# Designing a Minibinder for a Bacterial Alpha-2-Macroglobulin Domain

How can a helical protein grip a surface that mixes charged and nonpolar groups? The target is a bacterial alpha-2-macroglobulin MG10 domain-containing protein, and the site is a patch of strands and loops where many acidic side chains lie beside arginines, aromatic rings and methionine. Covering nonpolar surface releases water favorably, but covering a charge is costly unless a suitable partner replaces that water.

Target sequence: MSSNLSLSRTFLTEDGMNLPVSSVKQGETFWCLFSVNNLTEFNIEEVALSQVLPAGWEIENVRLMEEGYPAWSRNYKLGAEEYVDLRDDRANWFMDLRRGQQADFLLKLNAVTVGDFRLTAAEVSAMYNDRFKARVAGRDVSVRER

Starting binder, 78 residues: MEPRSPREENREILIEALSRAMEELREFAGEDNETLRELVEEFEEYYFEFMENGGSRESFRKLRKLLRKILKELRKRR

The two are predicted to dock like this:
Amino acid sequence: MSSNLSLSRTFLTEDGMNLPVSSVKQGETFWCLFSVNNLTEFNIEEVALSQVLPAGWEIENVRLMEEGYPAWSRNYKLGAEEYVDLRDDRANWFMDLRRGQQADFLLKLNAVTVGDFRLTAAEVSAMYNDRFKARVAGRDVSVRER
Amino acid sequence: MEPRSPREENREILIEALSRAMEELREFAGEDNETLRELVEEFEEYYFEFMENGGSRESFRKLRKLLRKILKELRKRR
């Protein structure tokens, strides 16, 4: 078996609606939603979810904002991460996943630099057991002037 | 260069994340909360052990245990 985890990556507008990211406008604020499922009957420990972001996007650190997450985020199973590492160009979440658990993660983004970029694969894996892993393929994205 | 194995990539991710966590936690080392200060100092000692042993699972588990205690102490400070 190549994976007993599943991973999805969805982009959302500020209102929580699906956003096609093949082209976004400079200055646009949007969200990335990751959903991870432990599809096994076993607890999986020491899981990392990783996403490197294209150079034209910036991460906004929601934990430093008073508003925090938007109201529509209540529809998602947030808060599973034990620790999150937010950098200028990437995000890593660390957690355990109980058997059958779905965990959701939100990343707030700003489109800042006009250009064509590659959004690389998102990856989730058990850091000490490579039997448990999943990925979402990379794709082309662009940032265009308003 | 050779392609990195999944384990090598995970180790690098862990090392980088723990380095940043250590930098953030040092900010609390001088606080009036003696319990928090002592936990952060202990975390720093285990962090260097983790770096020296190449990121073993056992040393990571020790760091996780300490991180949990630190986060619990930080939540009391609301």

All structures and outcomes here come from computational predictions of the interface, not from binding measurements.

The binder meets the site mainly through helices 1 and 3. Each variant is built on and compared with the template, meaning the best design so far, and its edits carry forward only if it becomes the new template. Edited residues always belong to the binder.

## 1. Arg20Tyr

Arg20Tyr leaves predicted affinity about the same. On helix 1, Arg20 forms a salt bridge with target Asp85 and a hydrogen bond to the backbone of Leu86, but it also lies against the like-charged Arg87. Tyrosine keeps only the packing on Arg87. Lost attraction and relieved repulsion may roughly cancel.

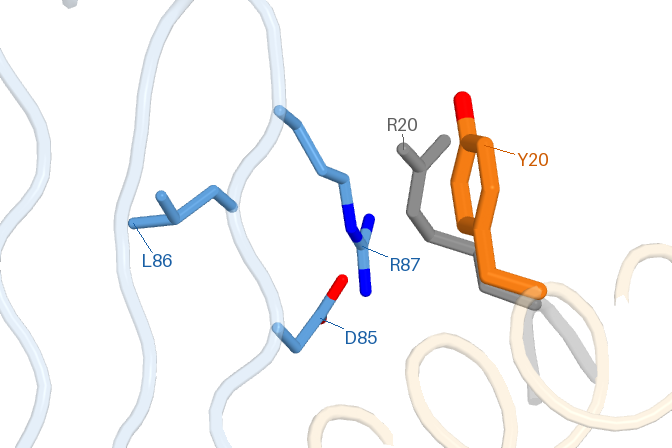
Arg20Tyr beside target Asp85, Leu86 and Arg87, with the old side chain in gray, the new one in orange and target residues in blue. Dashes in these pictures mark polar contacts in a single prediction; a bond that most other predictions lack is treated as absent in the text.

## 2. Arg61Ala

With Arg61Ala, the design performs like the template in silico. Arg61, on helix 3, pairs with the target's loop residues Glu45 and Glu46, whereas alanine makes no lasting contact. Binder Arg20 also loses its bridge to target Asp85. Salt bridges can be worth little when water solvates the separated charges well, which may be the case here.

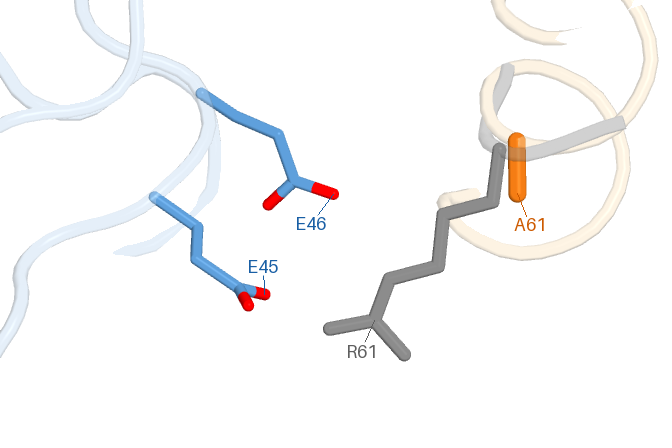
Arg61Ala with target Glu45 and Glu46.

## 3. Arg68Glu

Predicted affinity decreases sharply with Arg68Glu. Arg68, further along helix 3, rests against target Glu82 and forms a salt bridge with it. The variant cannot be placed reliably on the target, so its contacts are unknown. Repulsion between neighboring carboxylates is a likely cause, though reversing a charge does not tell us what merely removing it would cost.

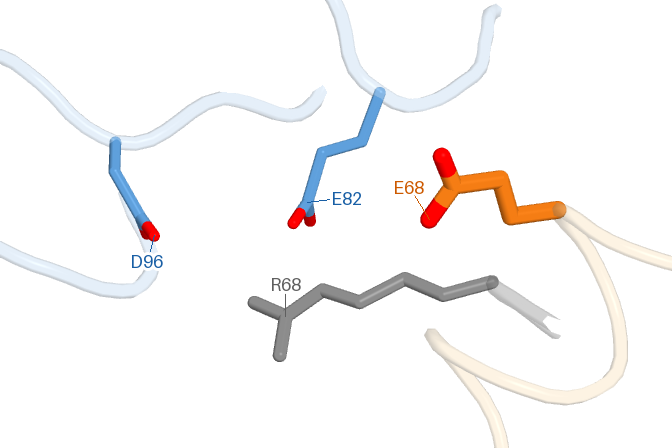
Arg68Glu with target Glu82 and Asp96.

## 4. Arg64Lys

Arg64Lys makes no appreciable difference to predicted affinity. From helix 3, Arg64 forms salt bridges with target Glu46, Glu82 and Asp96. Lysine retains those to Glu46 and Asp96 and packs against Glu82. This acidic cluster appears to accept either positive side chain.

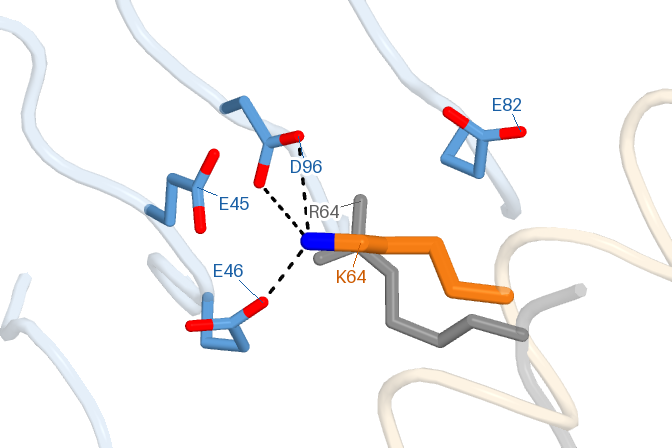
Arg64Lys among target Glu45, Glu46, Glu82 and Asp96.

## 5. Phe60Tyr

The Phe60Tyr variant outperforms the template in silico. Both rings pack from helix 3 against target Glu46, Met127 and Tyr128, while elsewhere binder Arg20 and Leu67 lose packing on target Arg87 and Tyr83, respectively. A hydroxyl may suit this partly polar setting, but no new hydrogen bond appears, and the contacts leave the gain unexplained. Tyr60 enters the template.

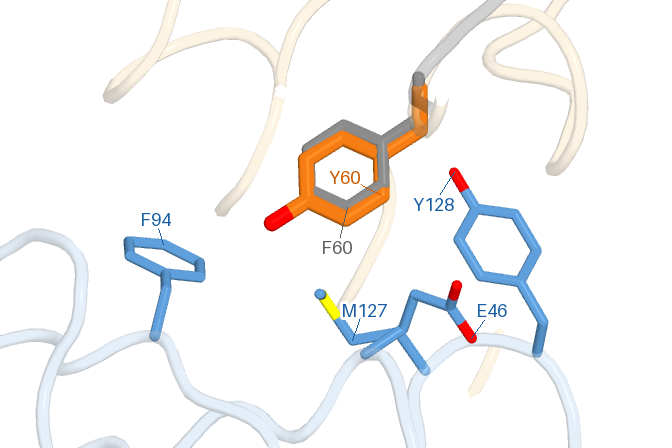
Phe60Tyr with target Glu46, Phe94, Met127 and Tyr128.

## 6. Tyr60Gln

Tyr60Gln underperforms in silico by a wide margin. The ring that lies against target Glu46, Met127 and Tyr128 gives way to a smaller, flexible amide, and the model finds no dependable binding arrangement. Polarity alone evidently falls short, which suggests that the broad aromatic surface matters.

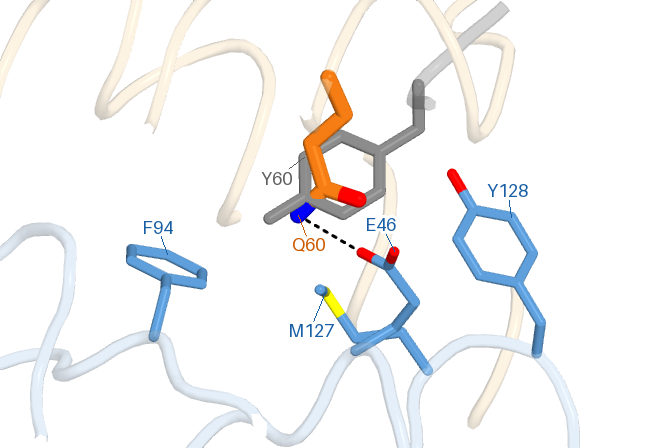
Tyr60Gln with target Glu46, Phe94, Met127 and Tyr128.

## 7. Arg7Gly

Predicted affinity holds steady with Arg7Gly. Near the start of helix 1, Arg7 only grazes target Met127, Tyr128 and Asp130, and glycine is similarly peripheral. Packing loosens at binder Ile13 and Leu14 but is gained at Arg20, Leu67 and Arg68. The arginine side chain seems to contribute little.

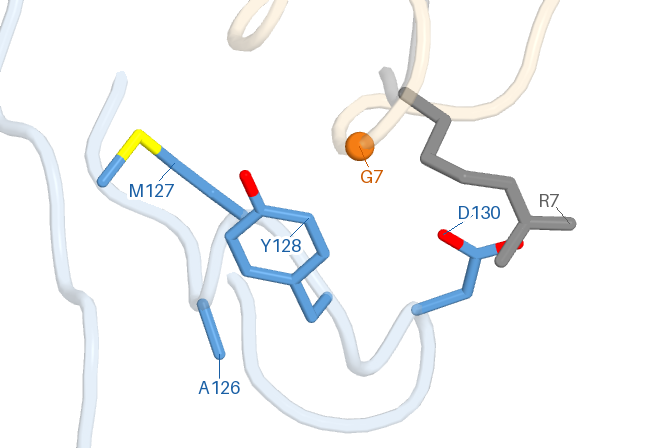
Arg7Gly near target Ala126, Met127, Tyr128 and Asp130.

## 8. Arg61Lys

The Arg61Lys variant is level with the template in silico. Lysine keeps the charge but only brushes target Glu45 and Glu46, giving up arginine's salt bridges. Nearby binder Arg57 picks up a bridge to Glu45. Together with the alanine result, this suggests that the ion pairs at position 61 are dispensable.

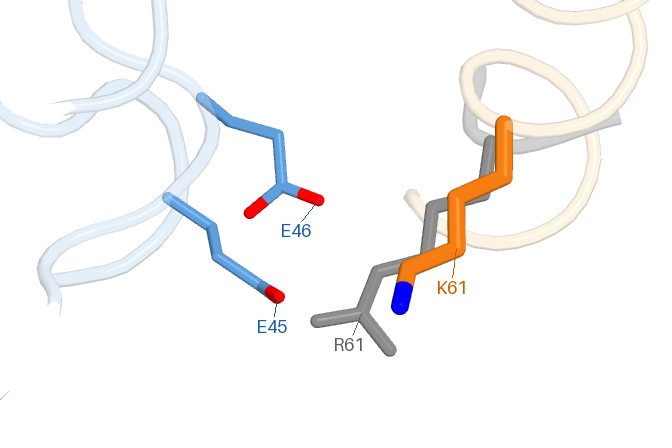
Arg61Lys with target Glu45 and Glu46.

## 9. Asn10Ala

Asn10Ala has little effect on predicted affinity. On helix 1, Asn10 hydrogen-bonds to target Ser125 and packs on Met127; alanine preserves just the packing. Meanwhile, binder Arg7 gains a salt bridge to target Asp130, and binder Arg11 settles against target Tyr128. The hydrogen bond may be worth little, or these contacts may compensate.

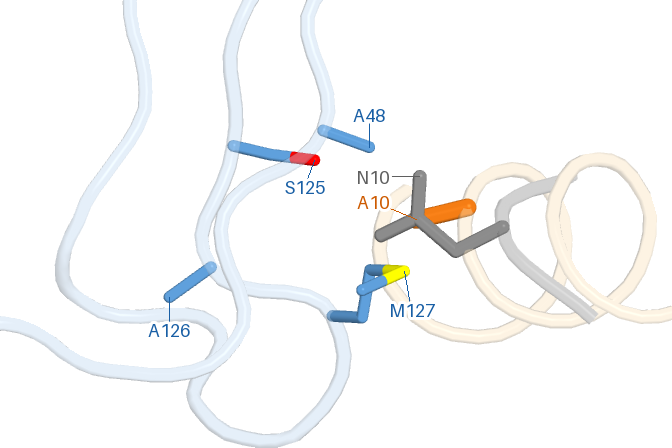
Asn10Ala with target Ala48, Ser125, Ala126 and Met127.

## 10. Glu9Tyr

Glu9Tyr neither outperforms nor underperforms the template in silico. Glu9, on helix 1, sits close to the like-charged target Glu123. Tyrosine removes that pairing but makes only glancing contact with Ser50 and Glu123. Relieving the repulsion with this neutral ring is apparently not enough to help.

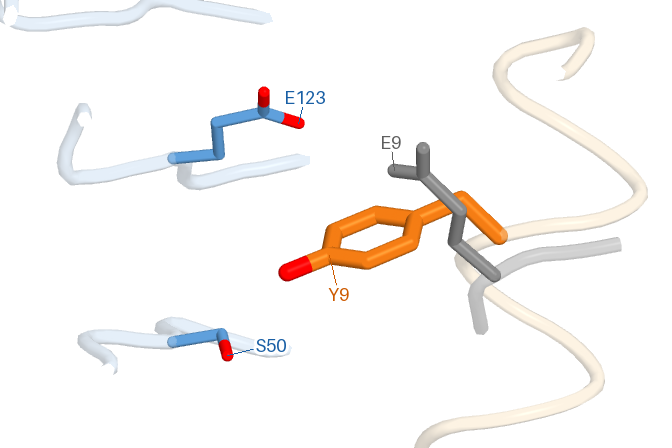
Glu9Tyr near target Ser50 and Glu123.

## 11. Tyr60Arg + Arg61Phe

Predicted affinity decreases greatly with Tyr60Arg + Arg61Phe. Arg60 packs on target Glu46 and Tyr128 and adds a salt bridge to Glu46, but loses Met127. Phe61 has no stable partner. Binder Leu14 also leaves target Phe94, and the backbone of binder Gly55 loses its hydrogen bond to target Tyr128.

The earlier single edits make loss of the Tyr60 ring the stronger suspect, although a cost from Phe61 cannot be excluded.

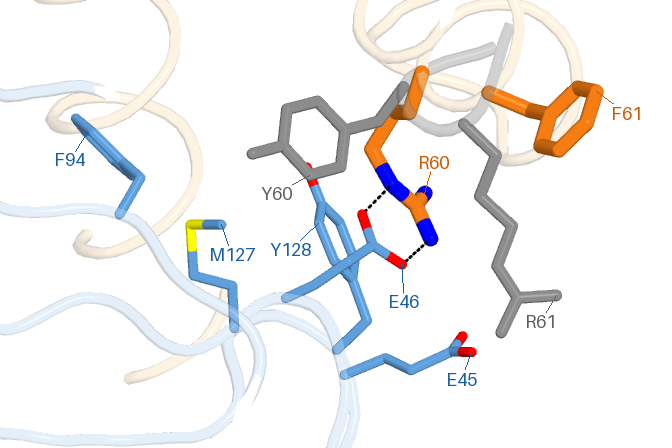
Tyr60Arg + Arg61Phe with target Glu45, Glu46, Phe94, Met127 and Tyr128.

## 12. Glu9Arg + Arg20Tyr

Predicted affinity increases with Glu9Arg + Arg20Tyr. Arg9 replaces a like-charge pairing with packing and a salt bridge to target Glu123. Tyr20 again trades arginine's polar contacts for packing on target Arg87. On helix 3, binder Arg57, Leu67 and Arg68 gain contacts with target Glu45, Tyr83 and Glu82, respectively.

Arg20Tyr alone was neutral on an earlier template, so the new ion pair is a plausible explanation. However, Glu9Arg is not tested by itself, and the gain belongs to the combination. Both edits carry forward.

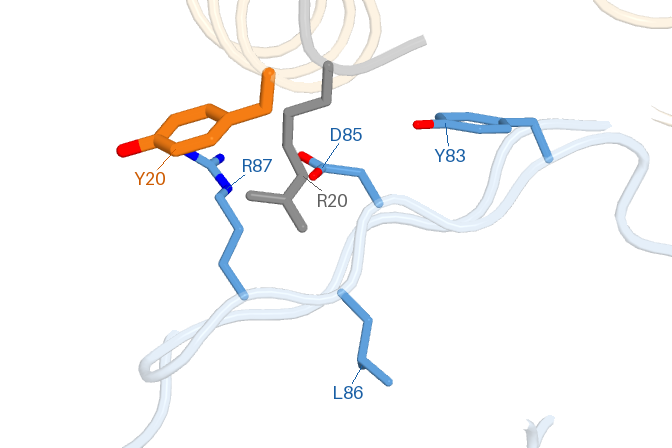
The Arg20Tyr edit with target Tyr83, Asp85, Leu86 and Arg87.

## 13. Asn10Tyr + Arg64Asp

The Asn10Tyr + Arg64Asp variant underperforms severely in silico. In the template, Asn10 contacts target Ser125 and Met127, while Arg64 pairs with target Glu82 and Asp96. No trustworthy complex emerges for the variant. Aspartate would face an acidic cluster, and tyrosine might crowd its neighbors, so either edit or both could be responsible.

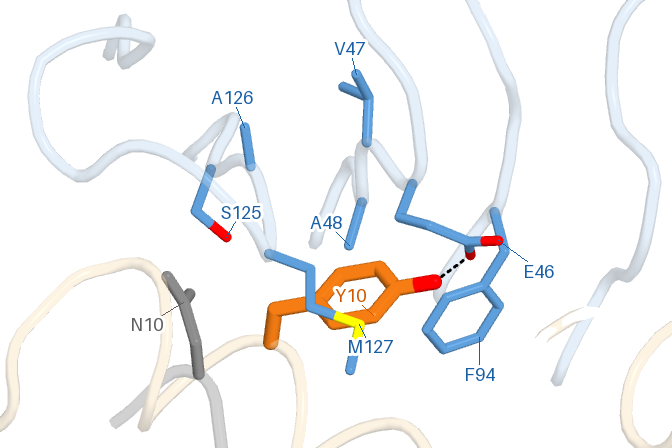
The Asn10Tyr edit with target Glu46, Phe94, Ser125, Met127 and nearby residues.

## 14. Tyr60Lys

Tyr60Lys brings a large decrease in predicted affinity. Lysine loses the ring's packing on target Glu46 and Met127 and scarcely reaches Tyr128. The binder shifts, making new backbone hydrogen bonds from helix 1, while its Leu14 and Gly55 lose their contacts with target Tyr128. Even beside a glutamate, positive charge seems a poor substitute for aromatic packing at this position.

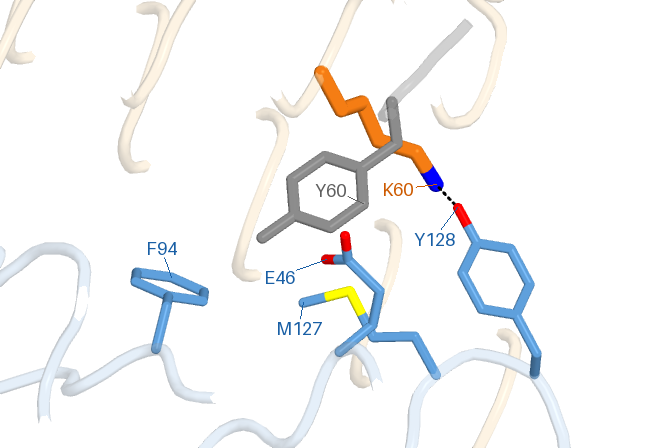
Tyr60Lys with target Glu46, Phe94, Met127 and Tyr128.

## 15. Phe50Tyr

With Phe50Tyr, predicted affinity decreases markedly. This helix 2 residue has only marginal contact with target Tyr128 before and after the edit, but binder Leu14 loses its packing on that tyrosine. The hydroxyl may disturb how the binder's helices fit together. That is tentative, because Arg7Gly loses the same Leu14 contact without a penalty.

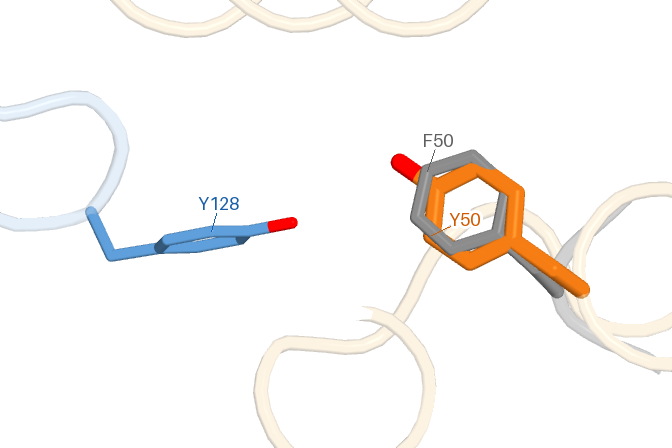
Phe50Tyr near target Tyr128.

## 16. Arg9Asn + Leu14Met

Arg9Asn + Leu14Met strongly underperforms the template in silico. Asn9 gives up the salt bridge and sits at the limit of contact with target Glu123. Also on helix 1, Met14 keeps leucine's packing on target Met127 and Tyr128 but loses Phe94. An ion pair and a hydrophobic contact disappear together, so their costs cannot be separated.

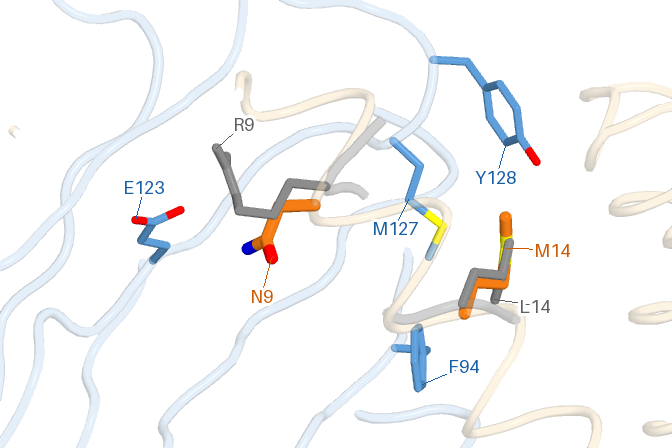
Arg9Asn + Leu14Met with target Phe94, Glu123, Met127 and Tyr128.

## 17. Leu25Phe

Leu25Phe outperforms the template in silico. Neither side chain at this helix 1 position makes sustained contact with the target. One turn away, binder Ala21 gains packing on target Tyr83, while binder Glu16 and Arg57 lose salt bridges to target Arg90 and Glu45, respectively. The larger ring may adjust the binder's internal packing, though the contacts do not establish a cause. Phe25 joins the template.

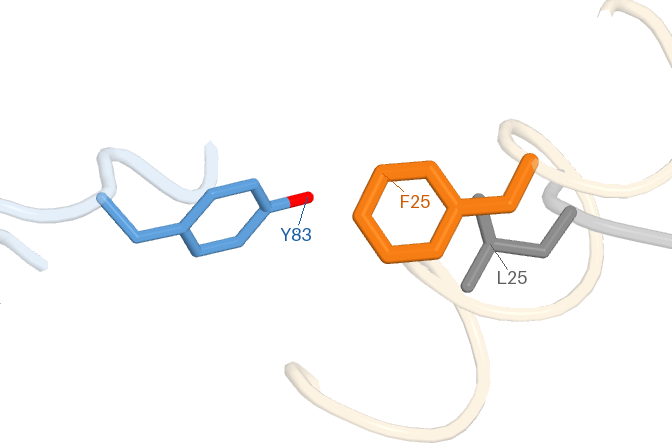
Leu25Phe with target Tyr83.

## 18. Asn10Leu

Predicted affinity is essentially unchanged by Asn10Leu. Asn10 packs on target Met127, whereas leucine packs on Ala48 and Ser125. Binder Arg7 gains contacts with target Met127 and Asp130, while binder Ile13 and Leu14 lose packing on target Phe94 and Tyr128, respectively. The edit seems to redistribute contacts without a net benefit.

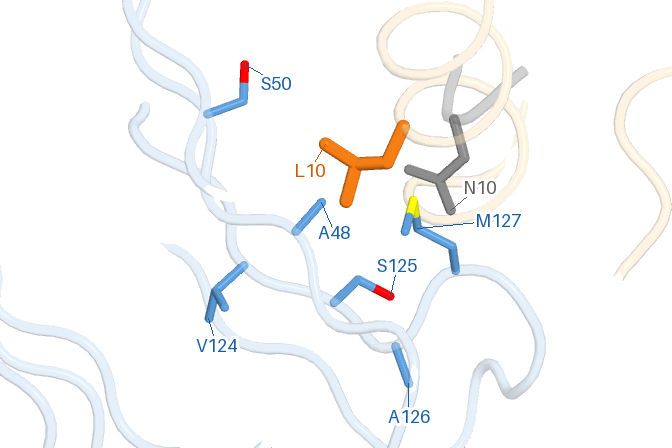
Asn10Leu with target Ala48, Ser50, Ser125, Met127 and nearby residues.

## The final design

The best design is variant 17, which carries Glu9Arg + Arg20Tyr + Leu25Phe + Phe60Tyr. It far outperforms the starting binder in silico, and its interface is predicted with confidence.

Final sequence: MEPRSPRERNREILIEALSYAMEEFREFAGEDNETLRELVEEFEEYYFEFMENGGSRESYRKLRKLLRKILKELRKRR

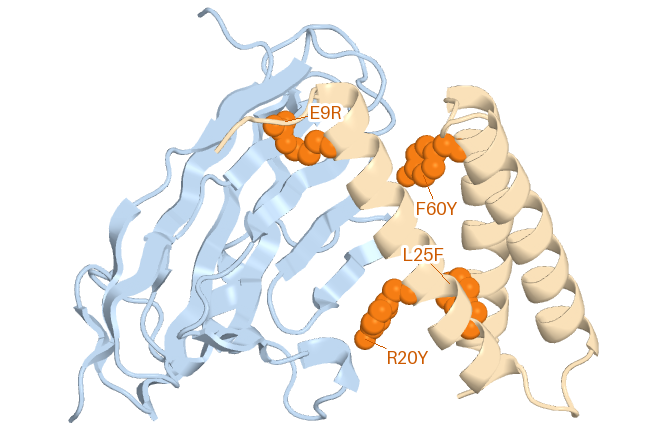
The final complex, with the target in pale blue, the binder in pale orange and side chains that differ from the start as orange spheres.

## What this target wants from a binder

The predictions favor an aromatic ring at binder position 60, preferably tyrosine, against target Glu46, Met127 and Tyr128. Binder Ile13, Leu14 and Ala17 extend the nonpolar contact over target Phe94, Ala21 and Leu67 cover target Tyr83, and the Gly55 backbone hydrogen-bonds to target Tyr128. Of these supporting positions, only 14 is edited, and never alone.

Around this core, the models favor positive side chains facing the target's acids: binder Arg68 at Glu82, and arginine or lysine at position 64 near Glu82 and Asp96. Binder Arg9 at target Glu123 is favored in combination with Tyr20 at target Arg87. Binder Arg57 and Glu16 pair with target Glu46 and Arg87, respectively, but their value is untested.

Binder positions 7, 10 and 61 tolerate the single edits tried. Away from the main contacts, the predictions prefer phenylalanine at both 25 and 50. They argue against replacing the ring at 60 with a flexible polar or charged side chain, adding a hydroxyl at 50, or placing an acid at 68 and probably at 64.